# Design review: an antibody Fv against a Desulfosediminicola Hpt domain protein

A tyrosine directly after two helical glycines was the landmark of this site, a large ring beside a stretch with no side chains. It belonged to an Hpt domain-containing protein from Desulfosediminicola, and the sequence used may represent just one domain of that protein. The binder was an antibody Fv.

Target sequence: MSTVTVFVDIDLKELIPLFLNGRREDIAALKKALSEENYEELKNLGHSLKGVGGGYGFHFISDIGDKIEKSAKNTDAAHIQSLIDEIETSLDNLEIIYED

Starting design: VH: DVQLQESGPSLVKPSQTLSLTCSVTGDTIDYNQNSWIRKFPGNRLEYMGYVMAEGFTKYNPSLKSRISITRDTSKNQYYLDLNSVTTEDTATYYCANESLDYWGQGTLVTVSA VL: DIVLTQSPATLSVTPGNSVSLSCRASQSIDNILHWYQQKSHESPRLLIKYASTRASGIPSRFRGRGRGTRFRLSINSVETEDFGMYFCQQWKKVPYTFGGGTKLEIK

Modelled complex:
Amino acid sequence: MSTVTVFVDIDLKELIPLFLNGRREDIAALKKALSEENYEELKNLGHSLKGVGGGYGFHFISDIGDKIEKSAKNTDAAHIQSLIDEIETSLDNLEIIYED
Amino acid sequence: DVQLQESGPSLVKPSQTLSLTCSVTGDTIDYNQNSWIRKFPGNRLEYMGYVMAEGFTKYNPSLKSRISITRDTSKNQYYLDLNSVTTEDTATYYCANESLDYWGQGTLVTVSA
Amino acid sequence: DIVLTQSPATLSVTPGNSVSLSCRASQSIDNILHWYQQKSHESPRLLIKYASTRASGIPSRFRGRGRGTRFRLSINSVETEDFGMYFCQQWKKVPYTFGGGTKLEIK
Repeated sequence: MSTVTVFVDIDLKELIPLFLNGRREDIAALKKALSEENYEELKNLGHSLKGVGGGYGFHFISDIGDKIEKSAKNTDAAHIQSLIDEIETSLDNLEIIYED
Repeated sequence: DVQLQESGPSLVKPSQTLSLTCSVTGDTIDYNQNSWIRKFPGNRLEYMGYVMAEGFTKYNPSLKSRISITRDTSKNQYYLDLNSVTTEDTATYYCANESLDYWGQGTLVTVSA
Repeated sequence: DIVLTQSPATLSVTPGNSVSLSCRASQSIDNILHWYQQKSHESPRLLIKYASTRASGIPSRFRGRGRGTRFRLSINSVETEDFGMYFCQQWKKVPYTFGGGTKLEIK
């Protein structure tokens, strides 16, 4: 199981716990929306993930969010499931390095 | 669909403050790094900075003493203030969402006596 | 600041031919590089995000590749609407700097 290393601006350090908790809530919402085959909600959640990830240095979250948004437009449930698994696993194996 | 629109003065005198508004429709600014970018004569683009819904900002260090980016989530708007402008601040100013999927039309601001 | 160097500065092409544009970063930016098109009197348009992912509505003739410090944008079978300026941008570290641009023009 590989570690996902993220470099974060030291000025954002105090916001990171809240940011990460928000992503766990997003994962739960994604799982719920997928189980309900609610592709409009999956699209919206993917769009939101795409929007928030980069500013905190979590570029992998923005990348995955974009892919979820695209996959939801194509109703590709299997790909969305794999993307949800990828983001959850990455968060579980996260190492944060703070930089100036 | 998402639309961003810049508004504000097209002419500003040196030493004054340049103030612009970005109005966003079709999406909420709550989830984004709400960005300002400018394009100088000669096709050079410069990222100026962003504001998040929580009020957190990050600025280009070259502008840090002069720039302020703020927002009003109830109006779905965010703002640029650039203090102490010189003619070198003449540029087309764009607002854009975090992913830079959507840009405003741009507004040319000329700094001249 | 991370410097992005685009080459060539100008690229002349006959429609139907294929082209490749280069962007080089002064330090590693992983895959966190975006490509934009800007036509005269228009706002920039996102083409490619994260080096290789096409933005919504972008034709498949646009392809991005690269990681680390070297990135390329390919346009297969250039169409007349493709002429204009192309910029790369790194989004790894503020300031999110842009390249100087490549002008794609009709030969």

The prefixes H: and L: mark the binder's heavy and light chains, each numbered sequentially rather than by an antibody scheme. Residues without a prefix, such as that tyrosine, Y56, are the target's. All structures and binding effects here came from computation, and only experiments could confirm them.

## 1. H:D27S

With H:D27S, the binder was predicted to hold the target less firmly than the starting design. The mutation replaced a carboxylate in CDR-H1 with a short, neutral hydroxyl side chain. Neither design could be placed reliably on the target, so contacts could not explain the loss. The aspartate stayed.

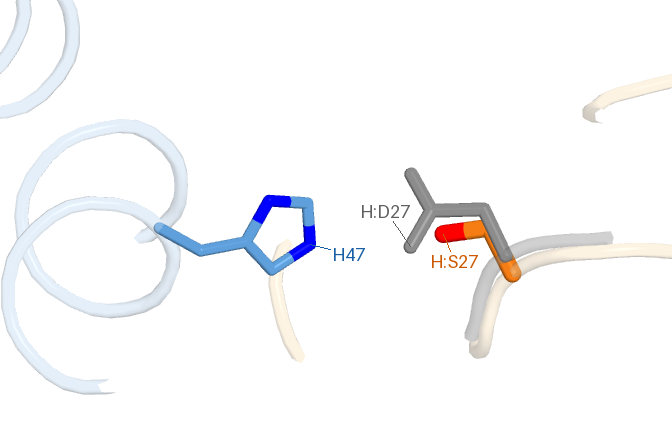
H:D27S near H47, with the old binder laid onto the new pose, the old side chain gray, the new one orange and target residues blue. These views use one predicted model apiece and draw its polar contacts as dashes; the discussion ignores those that don't recur across predictions.

## 2. L:S56V

Of the starting design and the L:S56V variant, neither was computed to be the better binder. This CDR-L2 position went from small and polar to branched and hydrophobic, and the binding geometry remained uncertain. The mutation was not kept.

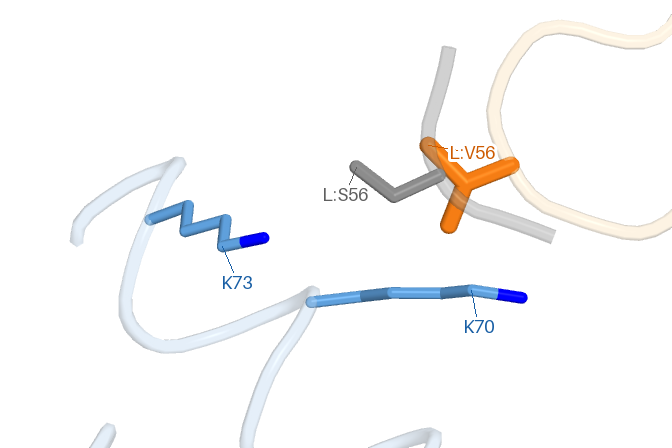
L:S56V, shown with the target's K70 and K73.

## 3. H:Y31D

Where H:Y31D was made, predicted affinity climbed. Exchanging the bulky CDR-H1 tyrosine for aspartate gave a well-defined complex, in which H:D31 rested against V52. No salt bridge appeared for the new residue, so size may have mattered more than charge: a shorter side chain could have let the loop approach the helix. This variant became the best design so far.

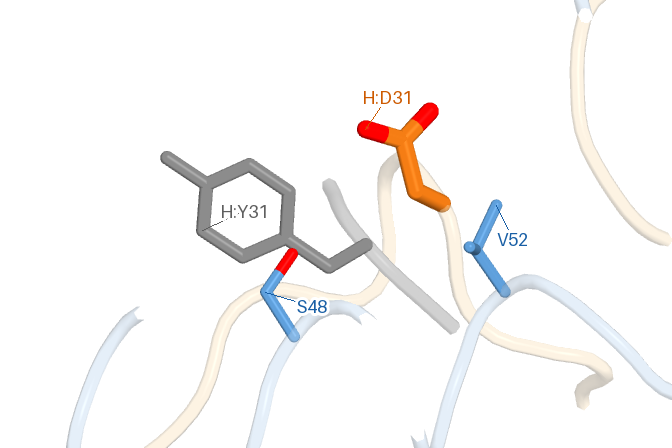
H:Y31D alongside S48 and V52 of the target.

## 4. H:D27N/H:N32S

H:D27N/H:N32S, applied to the best design so far, yielded a looser predicted binder. In CDR-H1, H:D27 had lain against H47 and hydrogen-bonded to it, while H:N32 had only grazed G51. The variant had no dependable placement.

Both serine and asparagine at H:27 had now accompanied a loss, suggesting that the histidine preferred a carboxylate partner. The share of H:N32S could not be separated, and the pair was dropped.

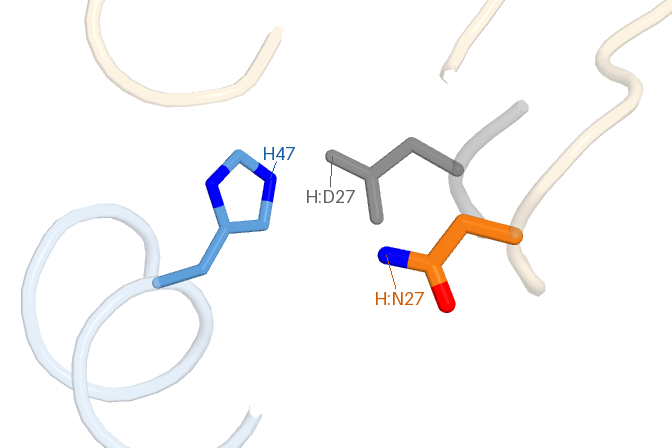
The H:D27N mutation next to the target's H47.

## 5. H:E54F

With H:E54F, the modelled binder held the target more firmly. The CDR-H2 glutamate had leaned on L15, whose hydrocarbon side chain offered nothing to a charge. Phenylalanine reached both L15 and L18, and probably gained by covering these leucines with a nonpolar ring.

Elsewhere, the backbone of L:W91 acquired a hydrogen bond to H59, while H:Y50 lost one to the backbone of G55. The mutation was carried forward.

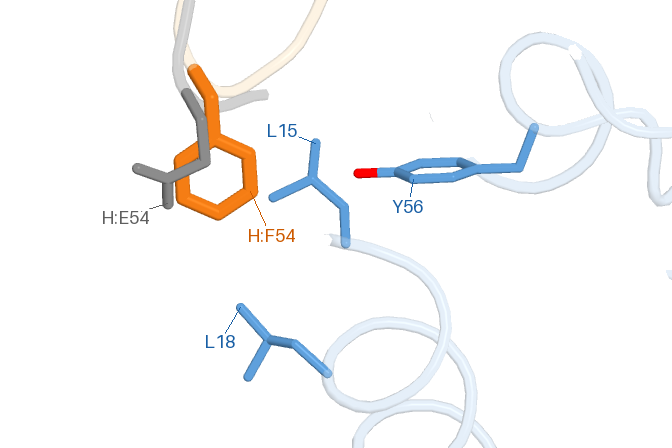
H:E54F with target residues L15, L18 and Y56.

## 6. H:F54W/H:F56M/H:D101R

Between the best design so far and the H:F54W/H:F56M/H:D101R variant, the better predicted binder was the former, by a wide margin. In CDR-H2, H:F54 had covered L15 and L18, and H:F56 had met D11 and L12. In CDR-H3, H:D101 had formed a salt bridge with K50, although it also lay near the like-charged D66.

The variant no longer settled into a clear position. Arginine may have repelled K50, or the reshaped CDR-H2 side chains may have fitted the leucines poorly. No single cause was isolated, and all three mutations were discarded.

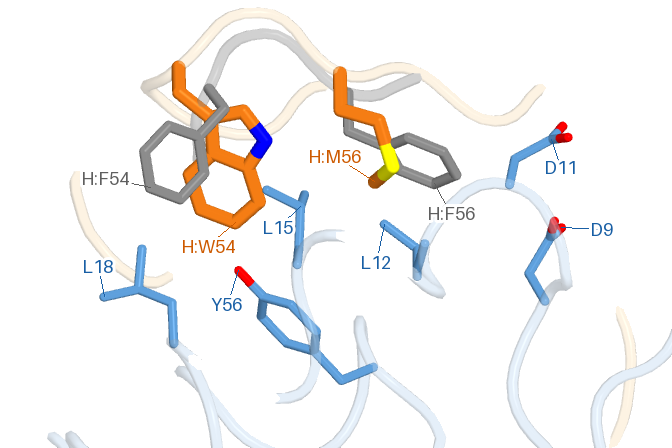
H:F56M and H:F54W laid onto the earlier design's pose, with D9, D11, L12, L15, L18 and Y56.

## 7. H:Y50F/H:K58S/L:I32V

Where H:Y50F/H:K58S/L:I32V was introduced, computed affinity fell sharply. H:Y50 had brushed G55, H:K58 had lain along D9 in a salt bridge, and L:I32 in CDR-L1 had pressed against H59. Each mutation trimmed a side chain, and the complex became ill-defined. Losing the CDR-H2 charge pair was a plausible cause, though the other two changes may have contributed. None was retained.

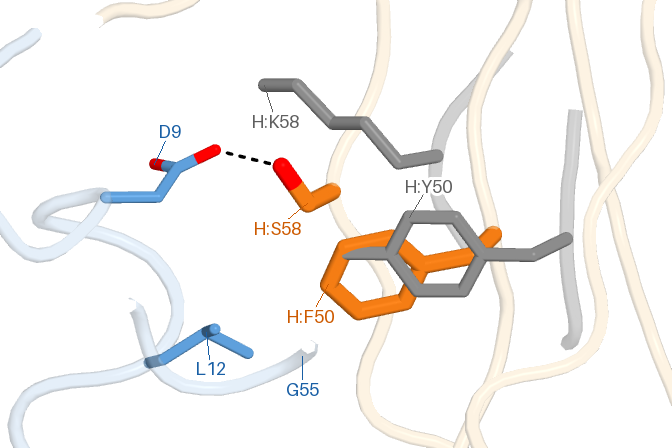
H:K58S and H:Y50F, drawn with the target's D9, L12 and G55.

## 8. H:N32S/L:K92R

Applying H:N32S/L:K92R yielded a binder predicted to be tighter. In CDR-L3, lysine had only skimmed F7, whereas arginine lay against that ring and formed a salt bridge with E99. Its flat, charged guanidinium group could suit both of these strand residues at once.

H:S32 made no lasting contact, giving up the asparagine's faint touch on G51. H:M52 also reached L12, and the hydrogen bond to H59 passed from the L:W91 backbone to L:Y50. The contacts pointed toward the arginine, but neither mutation was tested alone. Both were kept.

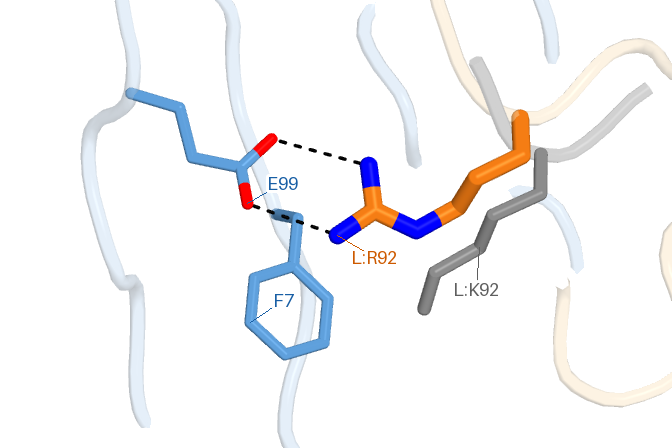
L:K92R with F7 and E99 of the target.

## 9. L:I32L/L:W91L

With L:I32L/L:W91L, the binder was expected to hold the target about as firmly as before. Leucine at L:32 preserved the contact with H59, but leucine at L:91 in CDR-L3 scarcely reached the histidine that tryptophan had rested on. H:E98 gained contact with V52, and H:K58 lost a salt bridge to D11. These shifts may have been minor or may have cancelled out. The pair was not adopted.

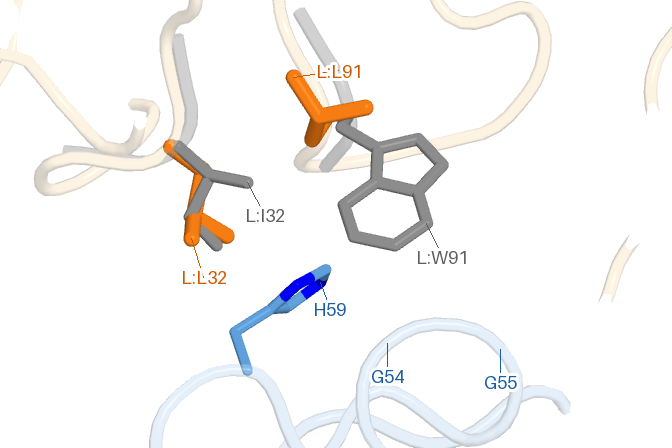
L:I32L and L:W91L near target residues G54, G55 and H59.

## 10. L:I32P

Of the best design so far and the L:I32P variant, the former was computed to bind better. Proline still met H59, as isoleucine had, but H:M52 on the other chain lost its contact with L12. Proline restricts the backbone and lacks an amide hydrogen, so it may have altered CDR-L1 and the seating of the Fv. It was rejected.

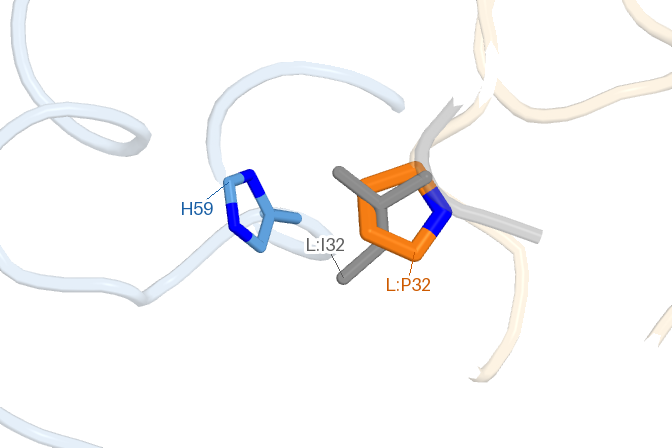
L:I32P beside the target's H59.

## 11. H:E98G/L:Y50Q

Where H:E98G/L:Y50Q was made, modelled affinity slipped. L:Y50 in CDR-L2 had spanned H59 and D63 and hydrogen-bonded to the histidine, while glutamine made only glancing contact with either. In CDR-H3, glycine gave up the marginal contacts of H:E98 with K50 and G51, and H:M52 again left L12.

Removing the broad tyrosine ring was the most visible cost, although glycine may also have loosened its loop. Neither mutation went forward.

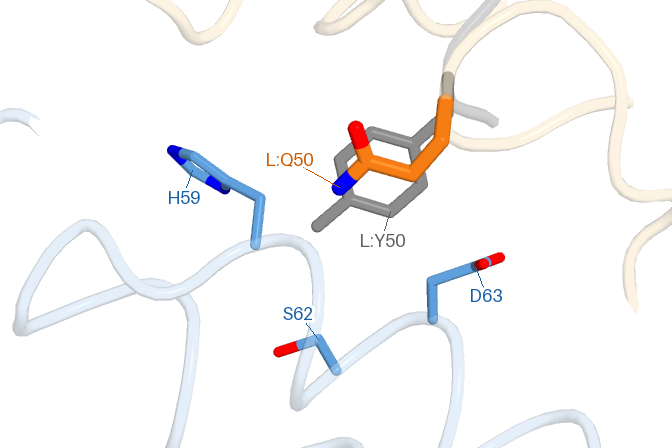
L:Y50Q with H59, S62 and D63 on the target.

## 12. H:M52T

H:M52T, applied alone, yielded a far looser binder in the prediction. This CDR-H2 methionine had bridged L12, G55 and Y56, and with threonine the Fv could not be positioned with any certainty. Because glycine offers no side chain, a partner must reach all the way to the helix backbone. The short, partly polar threonine probably lacked that reach, and it was set aside.

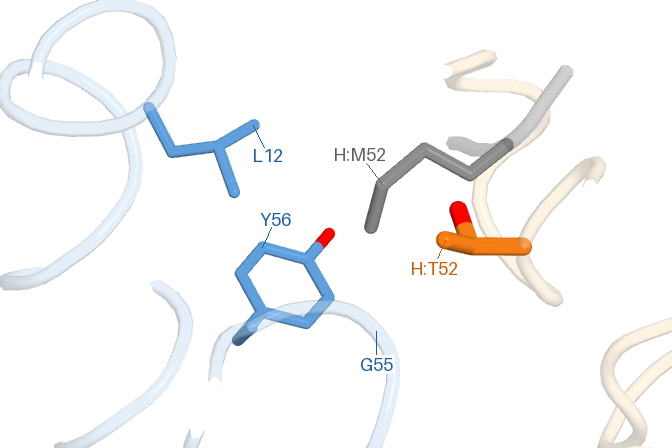
H:M52T among the target's L12, G55 and Y56.

## 13. H:M52F/L:D30Q/L:I32L

With H:M52F/L:D30Q/L:I32L, the binder was predicted to grip the target more firmly. H:F52 lay against G55 and Y56, though no longer against L12; a flat ring plausibly suited the bare backbone and the neighbouring tyrosine. In CDR-L1, L:D30 had made no consistent contact, whereas the longer, neutral glutamine hydrogen-bonded to the T5 backbone and rested on F7. L:L32 maintained the contact with H59.

H:F56 gained contact with D9, as did L:T53 with K67. The salt bridge from H:K58 to D11 and the hydrogen bond from L:Y50 to H59 disappeared, so neither seemed essential. Credit could not be assigned to one mutation, and all three entered the best design so far.

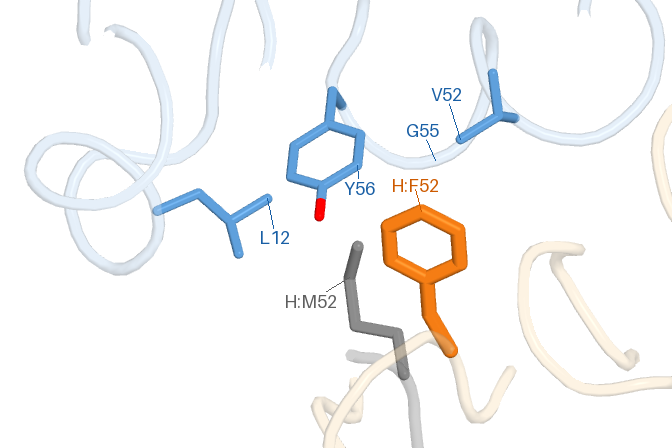
H:M52F, shown with target residues L12, V52, G55 and Y56.

## 14. H:A53V/L:W91L

Between the best design so far and the H:A53V/L:W91L variant, neither emerged as the better predicted binder. Valine in CDR-H2 added a light touch on L15 to alanine's slight contact with Y56. At L:91, tryptophan and leucine alike only grazed H59.

H:F52 reached L12, H:F56 met D11, and H:E98 hydrogen-bonded to the G54 backbone. Why these additions brought no benefit was unclear, and the variant was not kept.

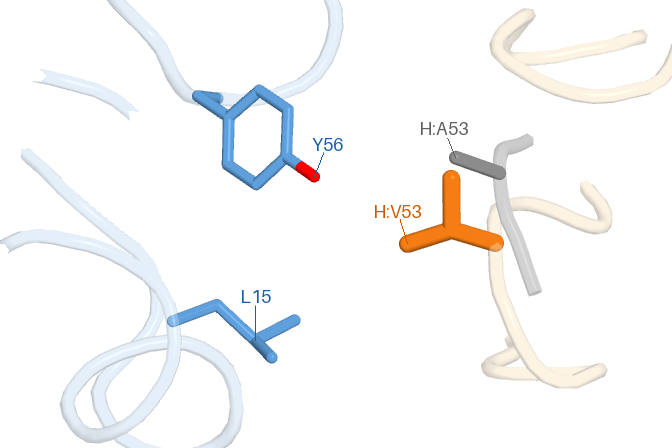
H:A53V near L15 and Y56 of the target.

## 15. H:Q33M

Where H:Q33M was made, computed affinity was preserved. The CDR-H1 glutamine had lain over G55, and methionine covered both G54 and G55, while L:Q30 lost its contact with F7. The two side chains are similar in length, so reach may have counted for more than polarity over these glycines. Glutamine was retained.

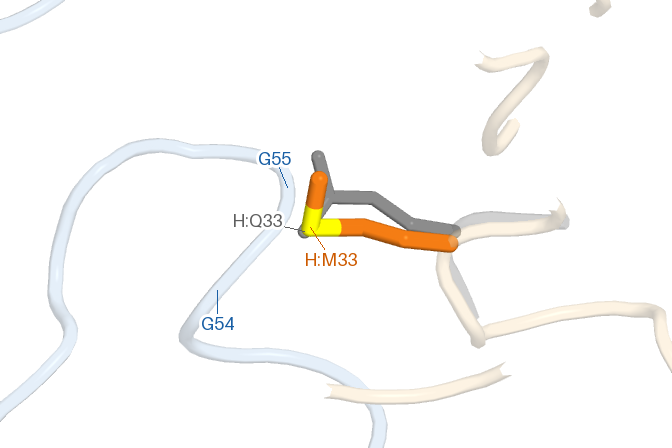
H:Q33M with the target glycines G54 and G55.

## 16. H:Q33M/H:A53V/H:S99T

Applying H:Q33M/H:A53V/H:S99T yielded a binder modelled as equivalent to the best design so far. Methionine took over glutamine's contact with G55, and valine again brushed L15 and Y56. In CDR-H3, threonine just reached G54, where serine had had no regular partner. The added nonpolar bulk apparently buried too little surface to matter, and the mutations were left out.

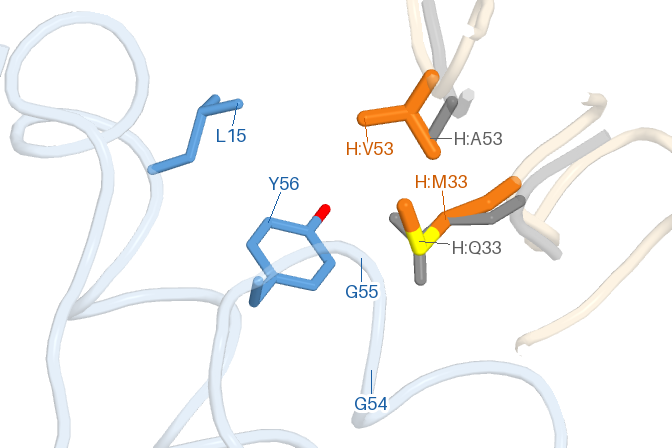
H:Q33M and H:A53V with the target's L15, G54, G55 and Y56.

## 17. H:D31V/L:L32D/L:W91S

With H:D31V/L:L32D/L:W91S, the binder was predicted to hold the target much less firmly. H:D31 had lightly touched G51 and V52, L:L32 had rested against H59, and L:W91 had skimmed the same histidine. The variant had no trustworthy binding geometry.

Two small polar residues may have stripped the nonpolar cover from H59, with aspartate also costly to bury. The earlier beneficial mutation at H:31 was overwritten too, so the cause remained unresolved. All three were rejected.

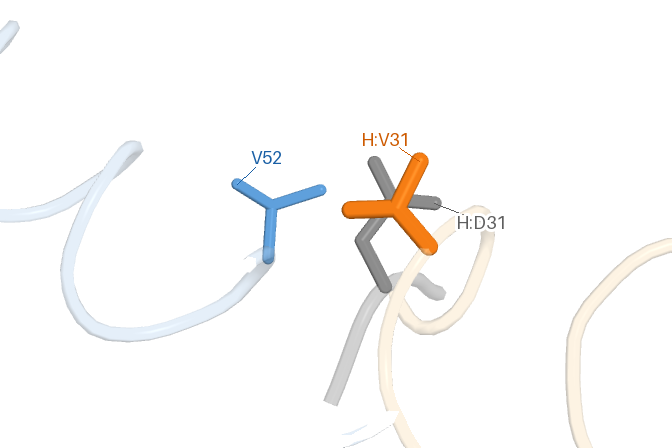
H:D31V beside target residue V52.

## 18. H:T28S

Of the best design so far and the H:T28S variant, neither was expected to bind better. Both threonine and serine at this CDR-H1 position lacked a persistent target contact, which probably made the methyl group dispensable. L:Q30 lost its contact with F7 at no evident cost. Threonine stayed.

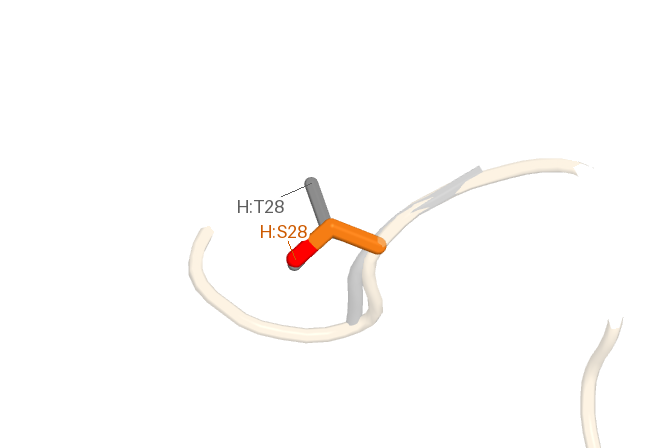
H:T28S, with no target residue close enough to be drawn.

## The final design

The best design overall was variant 13, which carried H:Y31D/H:N32S/H:M52F/H:E54F and L:D30Q/L:I32L/L:K92R. It was predicted to bind far better than the starting design, through a confidently modelled interface.

Final sequence: VH: DVQLQESGPSLVKPSQTLSLTCSVTGDTIDDSQNSWIRKFPGNRLEYMGYVFAFGFTKYNPSLKSRISITRDTSKNQYYLDLNSVTTEDTATYYCANESLDYWGQGTLVTVSA VL: DIVLTQSPATLSVTPGNSVSLSCRASQSIQNLLHWYQQKSHESPRLLIKYASTRASGIPSRFRGRGRGTRFRLSINSVETEDFGMYFCQQWRKVPYTFGGGTKLEIK

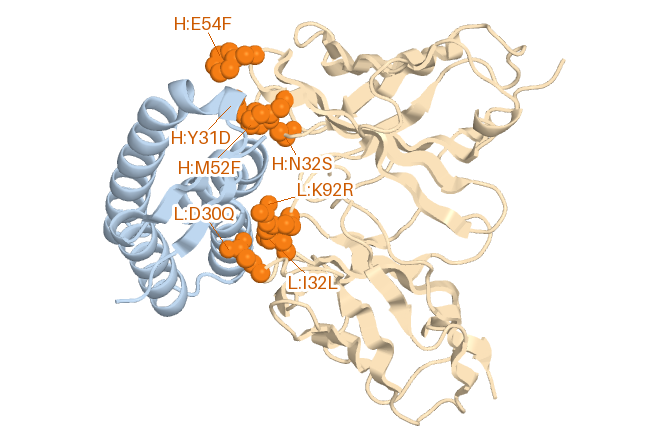
The whole final complex, with the target pale blue, the binder pale orange and side chains that differ from the start as orange spheres.

## What this target wanted from a binder

The predictions favored large nonpolar side chains in CDR-H2: H:F52 over G55 and Y56, H:F54 against L15, and H:F56 against L12 and D9. In CDR-H1, they preferred aspartate to tyrosine at H:31 and accepted either glutamine or methionine at H:33. Around H59, they favored leucine or isoleucine at L:32 and, less certainly, tyrosine at L:50.

Polar partners surrounded this core. H:D27 paired with H47, H:K58 with D9, L:R92 with E99 and F7, and L:Q30 with the T5 backbone. L:T53 hydrogen-bonded to D63 and the L:R54 backbone to K70, while framework residue L:K49 formed a salt bridge with D66 despite lying near K50. Those last three binder positions were never varied.

The predictions disfavored threonine at H:52, glutamate at H:54, proline at L:32 and removal of the H:27 carboxylate. Serine at H:58, arginine at H:101 and small polar residues around H59 also warranted caution, although they appeared only in combinations. Small changes at H:28, H:53 and H:99 offered no predicted gain.